# A helical minibinder against CheW

The binder covers a patch of the chemotaxis protein CheW from Clostridiaceae where hydrophobic side chains from strands and helices lie among polar, partly acidic loops. It is a 74-residue minibinder that meets this surface mainly with its first and third helices. All structures and binding effects here are computed rather than measured, and may be mistaken.

Target sequence: MNGKALTFFINEKMFGLDIKLVKEISRKVEFSEVPDSDPNIVGLMNLRGQVVTLFRLSNILELESSSQNDESACIILKALPNQPHQIGFLIDRTGDVVDIQDGWCEKTPANVEEVKSEYIKEVVKLDNKLLLMLDTDVVFDTQ

Starting binder: SEEERVKKLFKIYKLIIIYLVKGDEKILKEAKKIFKSFNEENREAVRGLLKALLRVNLKGKKESIRETMEYLEN

Co-folded model of the target and the binder:
Amino acid sequence: MNGKALTFFINEKMFGLDIKLVKEISRKVEFSEVPDSDPNIVGLMNLRGQVVTLFRLSNILELESSSQNDESACIILKALPNQPHQIGFLIDRTGDVVDIQDGWCEKTPANVEEVKSEYIKEVVKLDNKLLLMLDTDVVFDTQ
Amino acid sequence: SEEERVKKLFKIYKLIIIYLVKGDEKILKEAKKIFKSFNEENREAVRGLLKALLRVNLKGKKESIRETMEYLEN
Repeated sequence: MNGKALTFFINEKMFGLDIKLVKEISRKVEFSEVPDSDPNIVGLMNLRGQVVTLFRLSNILELESSSQNDESACIILKALPNQPHQIGFLIDRTGDVVDIQDGWCEKTPANVEEVKSEYIKEVVKLDNKLLLMLDTDVVFDTQ
Repeated sequence: SEEERVKKLFKIYKLIIIYLVKGDEKILKEAKKIFKSFNEENREAVRGLLKALLRVNLKGKKESIRETMEYLEN
């Protein structure tokens, strides 16, 4: 991609997604649990009168989370034209916004940093780190 | 009040989510009772939840989610 990516961390791995997909970030993650539910669901949030379903992205990606509660955050995605309900996902912590050029990206040939390549759209090599760009069509099944 | 509306929505949302995991028809019947008691604004919120669940493939349960919506509407 060419543009701005919002970066974030799960299990010390750096992920990103196009910032155009992001409605907001919430650092005060308060939610109502759904006991005995799907492990991919963290719970339900009341975001200024709107109910948002909060997903456990670490579990969706088949990774462990290492977040402490005081450092956890969530990312709220913009609604899709045919899906007005907002969703969010829990992350360990936020990172910086990074400007990405098309020439920096390559398709992941296999698993990278123990993340299955099916979840990753492309990999961006930054100085001492890899930025794993989420394939949001795969992760969130937006079709 | 807005707070009371959110609590009612939380209740039916949780029932739907648990039903999709357990398949307990008693849970689905309770969800339908609540859905039928709702005004159109609240019913639209429930439809929004089911559409949001389709954005995340809950172990390939897209058909079950769609069938749940049909059941609640009838």

Each step mutates the current lead, the best design so far, and is compared with it.

## Step 1: I17→E and I18→M

With I17→E and I18→M in helix 1, the design is a far poorer predicted binder, and the starting sequence remains the lead. Binder I17 lies against target V34, S37 and I41; glutamate keeps V34 and I41 but loses S37. Binder I18 touches target V34, whereas methionine finds no lasting partner. Placing a charge against hydrophobic side chains is a plausible cost, though either mutation could be responsible.

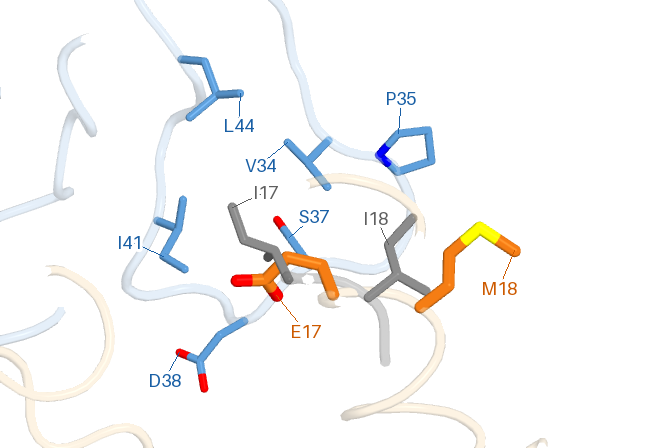
I17→E and I18→M near target V34, S37 and I41, with old side chains in gray, new ones in orange and target residues in blue. Dashes in these pictures mark polar contacts in a single prediction; some don't hold up in repeat predictions, and the text doesn't count them.

## Step 2: K14→R

K14→R in helix 1 leaves predicted binding about the same and is not kept. Like lysine, arginine hydrogen-bonds to target S32 and rests on V34, although it loses the contact with L44. Both side chains offer a long stem and a positive tip, which may make them interchangeable here.

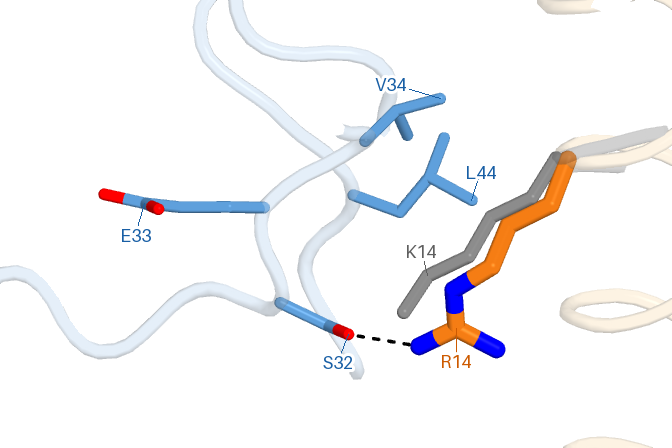
K14→R beside target S32, V34 and L44.

## Step 3: R55→Y

R55→Y in helix 3 is predicted to bind far worse, so the lead stands. The binder's arginine lies along target Q83 and I87. The tyrosine variant has no reliable modelled placement on the target, so its contacts cannot be read. A rigid ring may fit poorly where a flexible chain can bend.

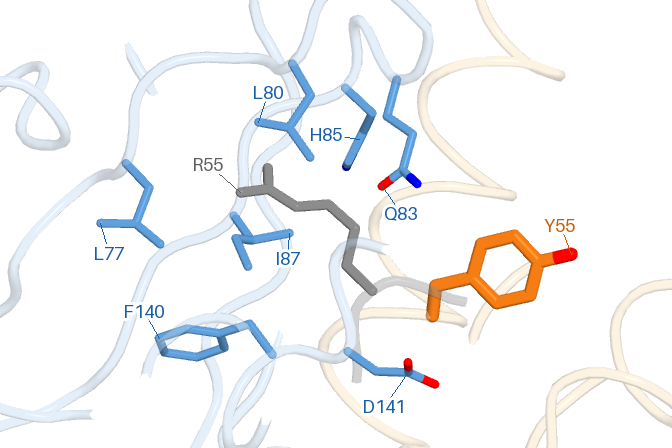
R55→Y near target Q83, I87 and F140, with the variant laid onto the earlier design's pose.

## Step 4: F10→V and K14→F

Combining F10→V and K14→F in helix 1 gives a much poorer predicted binder, which is dropped. In the lead, binder F10 spans target S32, L44, M45, N46 and V51, while binder K14 hydrogen-bonds to S32. The variant cannot be placed with confidence. It shrinks one side chain and removes the other's polar tip, and the two effects cannot be separated.

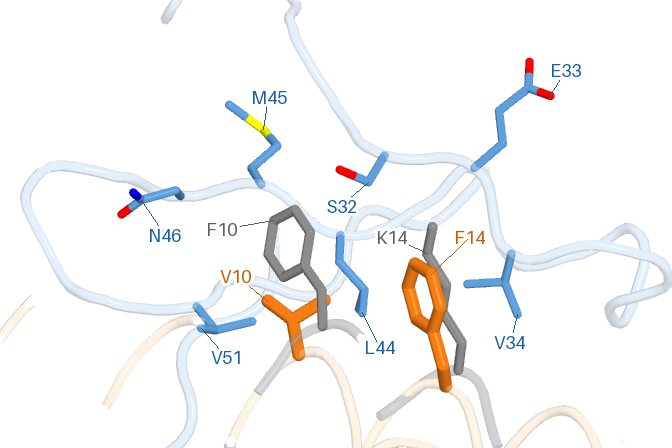
F10→V and K14→F near target S32, V34, L44 and V51.

## Step 5: V56→L

Predicted binding is essentially unchanged by V56→L in helix 3, and the lead keeps valine. That valine touches target F55 and I60, whereas leucine touches only F55. This hydrophobic patch appears to accept either aliphatic side chain, with no reward for the extra carbon.

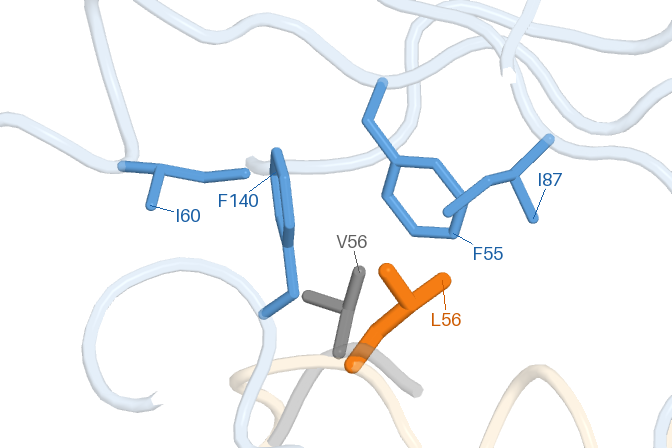
V56→L beside target F55 and I60.

## Step 6: V6→S and F10→L

The helix 1 pair V6→S and F10→L is predicted to bind worse and is set aside. Serine trades valine's packing against target N46 and G49 for a hydrogen bond to N46. Leucine retains target S32 and L44 but falls short of M45, N46 and V51. Binder L9 also loses target V51, and binder K14 loses S32 and V34. The new hydrogen bond apparently does not make up for looser packing along the helix.

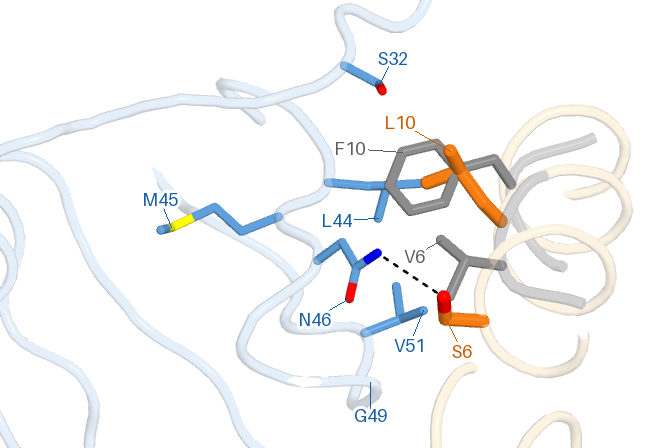
V6→S and F10→L near target L44, N46, G49 and V51.

## Step 7: I34→M

I34→M in helix 2 makes a better predicted binder, which becomes the current lead. Neither side chain has a persistent contact with the target. Binder L49 now touches target H85, but it also does so in steps 1, 5 and 6 without an overall gain. The contacts do not explain this result; a shift in the binder's own packing is one possibility.

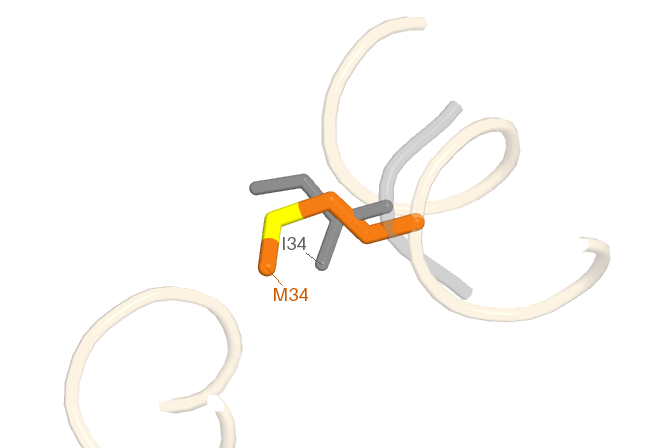
I34→M, with no target residue close enough to be drawn.

## Step 8: K14→E and V21→L

Carrying K14→E and V21→L in helix 1, the design is predicted to bind worse, and neither mutation is retained. In the current lead, binder K14 hydrogen-bonds to target S32 and the E33 backbone and lies on V34 and L44. Glutamate only grazes this stretch. Leucine at 21 contacts target D36 and S37 instead of S37 and D38.

Elsewhere, binder K62 gains a salt bridge to target D141, but binder R55 loses a hydrogen bond to Q83 and binder L58 leaves D38 and I41. A negative charge beside an acidic loop may contribute to the decline, though it is not tested alone.

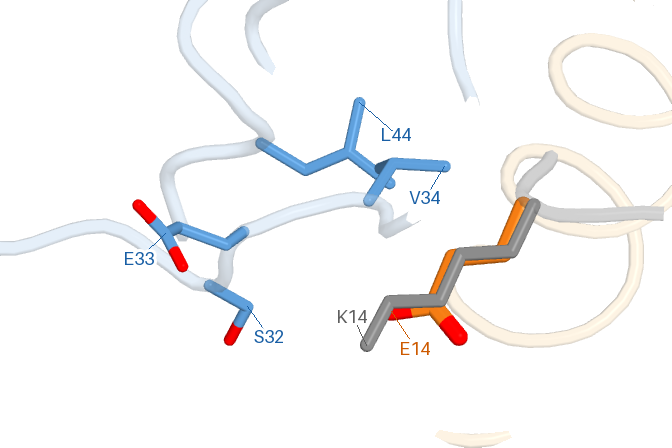
K14→E beside target S32, E33, V34 and L44.

## Step 9: L58→F

L58→F, in the loop after helix 3, yields a poorer predicted binder and is not adopted. Phenylalanine touches the same target residues as leucine, D38 and I41. Around it, binder K59 gains target D38, while binder V21 loses D38, binder L53 loses target F55, and binder R55 loses its hydrogen bond to Q83. The larger ring may be pushing its neighbors out of place.

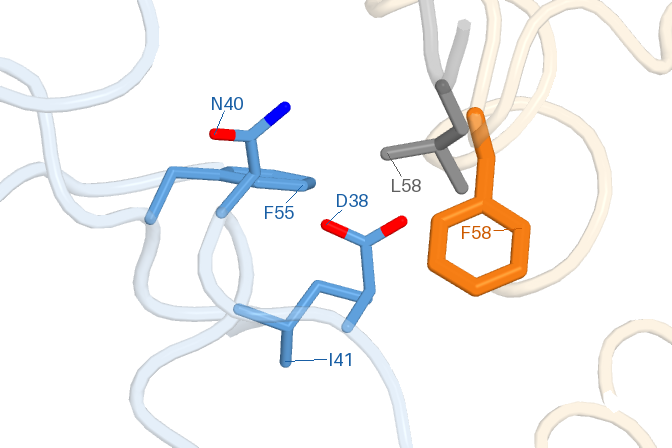
L58→F near target D38, I41 and F55.

## Step 10: L49→F

With L49→F in helix 3, the design is predicted to bind better and takes over as the lead. Both side chains rest against target H85, and binder I17 picks up a contact with target S37. Phenylalanine's flat, nonpolar face may cover the histidine ring more fully than leucine can.

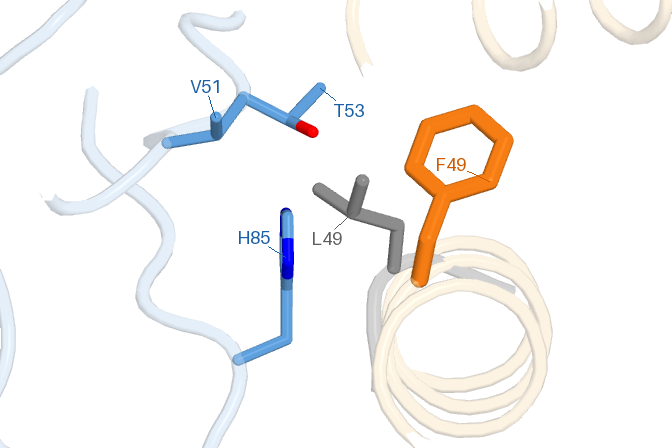
L49→F near target V51, T53 and H85.

## Step 11: K7→E and F10→I

K7→E and F10→I in helix 1 together make no clear difference to predicted binding, so the lead is unchanged. Binder position 7 stays off the interface with either charge. Isoleucine keeps only target V51 from phenylalanine's broad footprint. Binder V6 loses target V51, and binder K14 loses L44 while packing against S32. The contacts do not explain why these losses cost so little, but the ring at 10 is evidently dispensable in this combination.

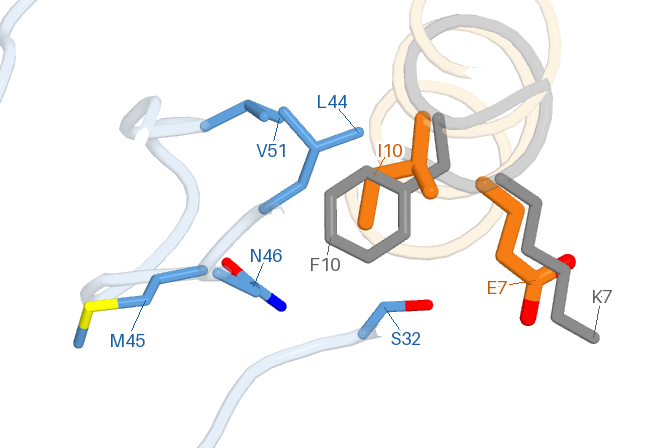
K7→E and F10→I, with target L44, M45, N46 and V51 drawn.

## Step 12: I17→H and N57→V

The variant with I17→H in helix 1 and N57→V in the loop after helix 3 is predicted to bind much worse and is discarded. Histidine keeps target V34 and S37 and hydrogen-bonds to the P35 backbone, but loses I41. Valine at 57 touches target I41, where asparagine has no regular partner. As in step 1, a polar residue at 17 accompanies a large decline, which suggests a preference for a nonpolar one, though both steps include a second mutation.

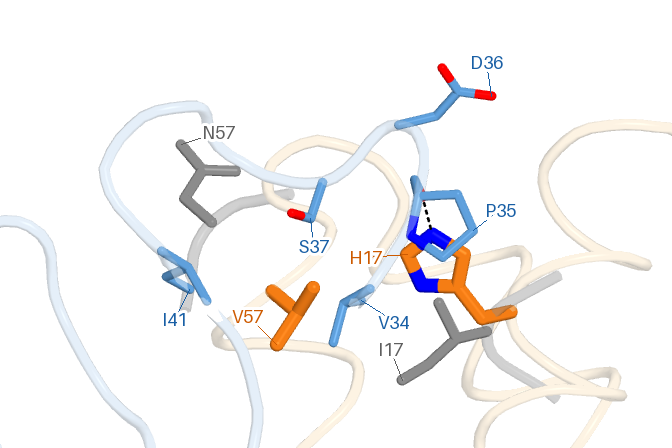
I17→H and N57→V near target V34, P35 and I41, with the old binder laid onto the new pose.

## Step 13: V6→S and V21→T

V6→S and V21→T in helix 1 produce a far poorer predicted binder, and both valines stay. Binder V6 sits against target N46, G49 and V51, while serine only brushes N46. Nearby, binder E2 loses target G49 and binder L9 loses target V51. Threonine at 21 keeps target S37 and swaps packing on D38 for a hydrogen bond to its backbone. The start of the helix seems to loosen, echoing step 6, but threonine may share the blame.

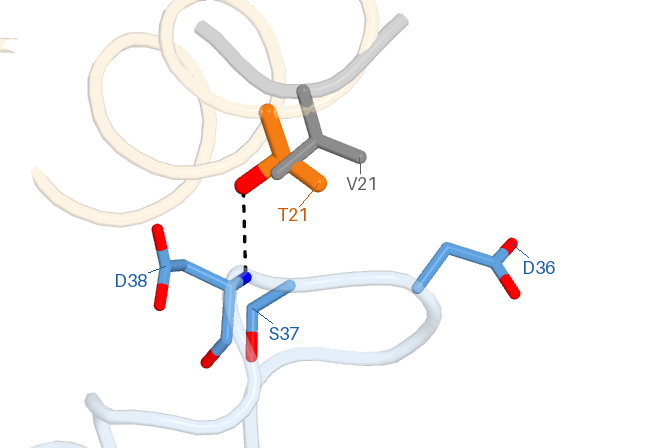
V21→T beside target D36, S37 and D38.

## Step 14: F49→Y

F49→Y in helix 3 is predicted to bind worse, so phenylalanine remains. Both rings lie against target H85, and the contacts reveal no cause. The only chemical difference is a hydroxyl, which may be crowded or lose contact with water without gaining a hydrogen bond.

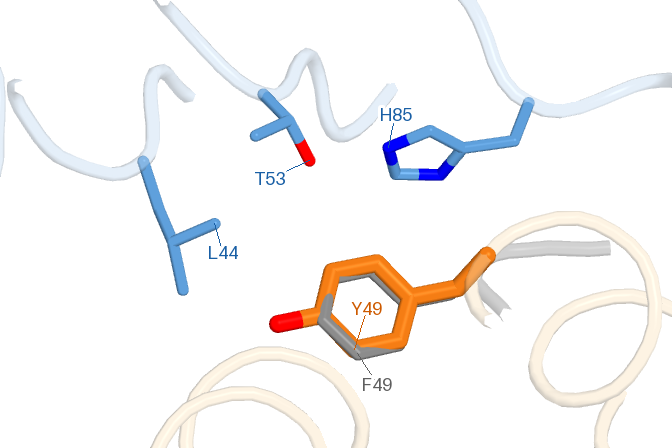
F49→Y near target L44, T53 and H85.

## Step 15: G48→S and R55→L

Predicted binding holds about level with G48→S and R55→L in helix 3, and the pair is not carried forward. Glycine hardly reaches target H85, whereas serine hydrogen-bonds to Q83 and the H85 backbone and touches P84. Leucine keeps arginine's contact with target Q83 and its main-chain hydrogen bond to D141, but loses L80 and the bond to the F140 backbone. Gains at 48 may offset losses at 55, or both mutations may matter little.

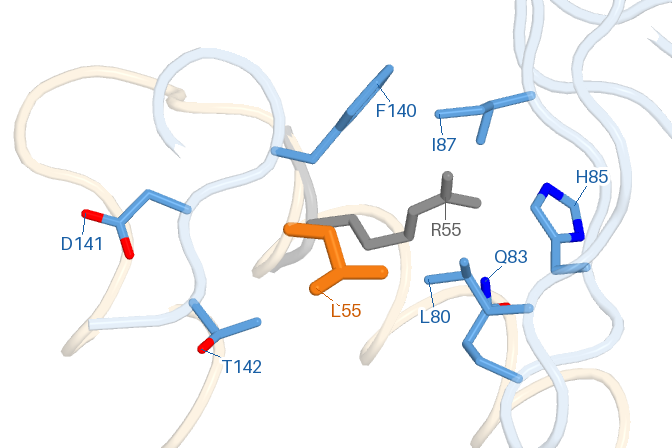
R55→L near target L80, Q83, F140 and D141.

## Step 16: I17→L and K51→Q

I17→L in helix 1 and K51→Q in helix 3 give a better predicted binder, and both enter the current lead. Leucine retains isoleucine's hydrophobic partners, target V34 and I41, while giving up S37. Glutamine settles against target Q83, which lysine only skims. A better-shaped nonpolar side chain at 17 or a neutral amide at 51 could account for the gain; neither is tested alone.

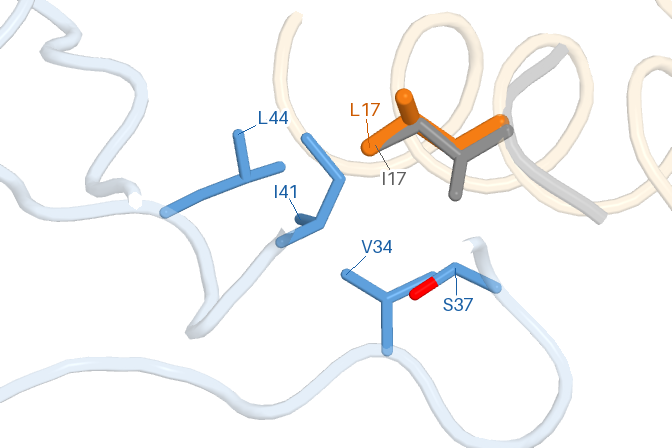
I17→L near target V34, S37 and I41.

## Step 17: E2→S

E2→S at the start of helix 1 has little effect on predicted binding and is not kept. Glutamate rests against target G49, which the shorter serine scarcely reaches. Binder K14 gains a hydrogen bond to the target E33 backbone, and binder V56 loses target I60. Position 2 lies at the rim of the interface and seems to contribute little.

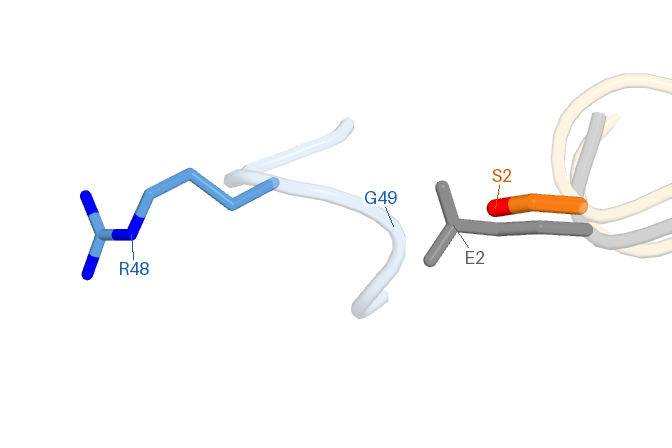
E2→S beside target R48 and G49.

## The final design

The best design overall is the lead from step 16, carrying I17→L, I34→M, L49→F and K51→Q. It is predicted to bind far better than the starting design, and its interface is modelled with confidence.

Final binder: SEEERVKKLFKIYKLILIYLVKGDEKILKEAKKMFKSFNEENREAVRGFLQALLRVNLKGKKESIRETMEYLEN

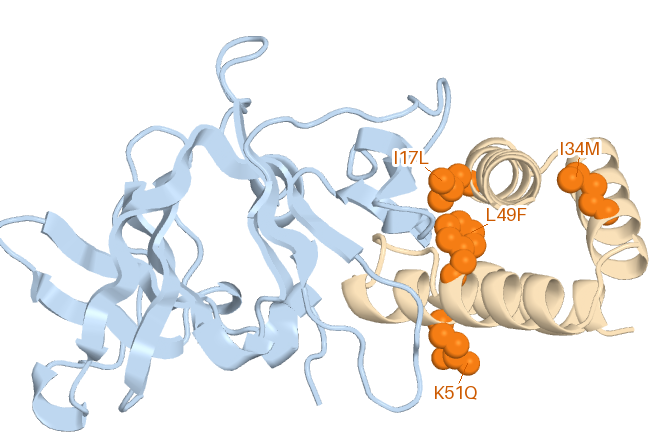
The whole final complex, with the target in pale blue, the binder in pale orange and side chains that differ from the start as orange spheres.

## What this target wants from a binder

Along helix 1, the predictions favor a mostly nonpolar face. Binder V6, L9, F10 and Y13 cover the region around target L44, N46 and V51, while binder L17 and I18 meet target V34, with L17 also reaching I41. Position 10 tolerates isoleucine, at least alongside K7→E. At the polar edge, lysine or arginine at binder 14 hydrogen-bonds to target S32, binder V21 rests on S37 and D38, and binder K22 forms a salt bridge with D36.

On helix 3, the predictions favor phenylalanine at 49 against target H85 and arginine at 55 beside Q83, with leucine tolerated there alongside G48→S. Valine or leucine at binder 56 suits target F55, and leucine at binder 58 suits I41. Glutamine at binder 51 is favored as part of a pair, and methionine at 34 helps without a direct contact.

The clearest substitutions to avoid, each predicted to weaken binding on its own, are tyrosine at binder 49 or 55 and phenylalanine at 58. Paired mutations also caution against polar residues at 6 and 17, against replacing V21, and against glutamate or phenylalanine at 14. Overall, the predictions favor well-fitted nonpolar packing over trading that packing for a new hydrogen bond.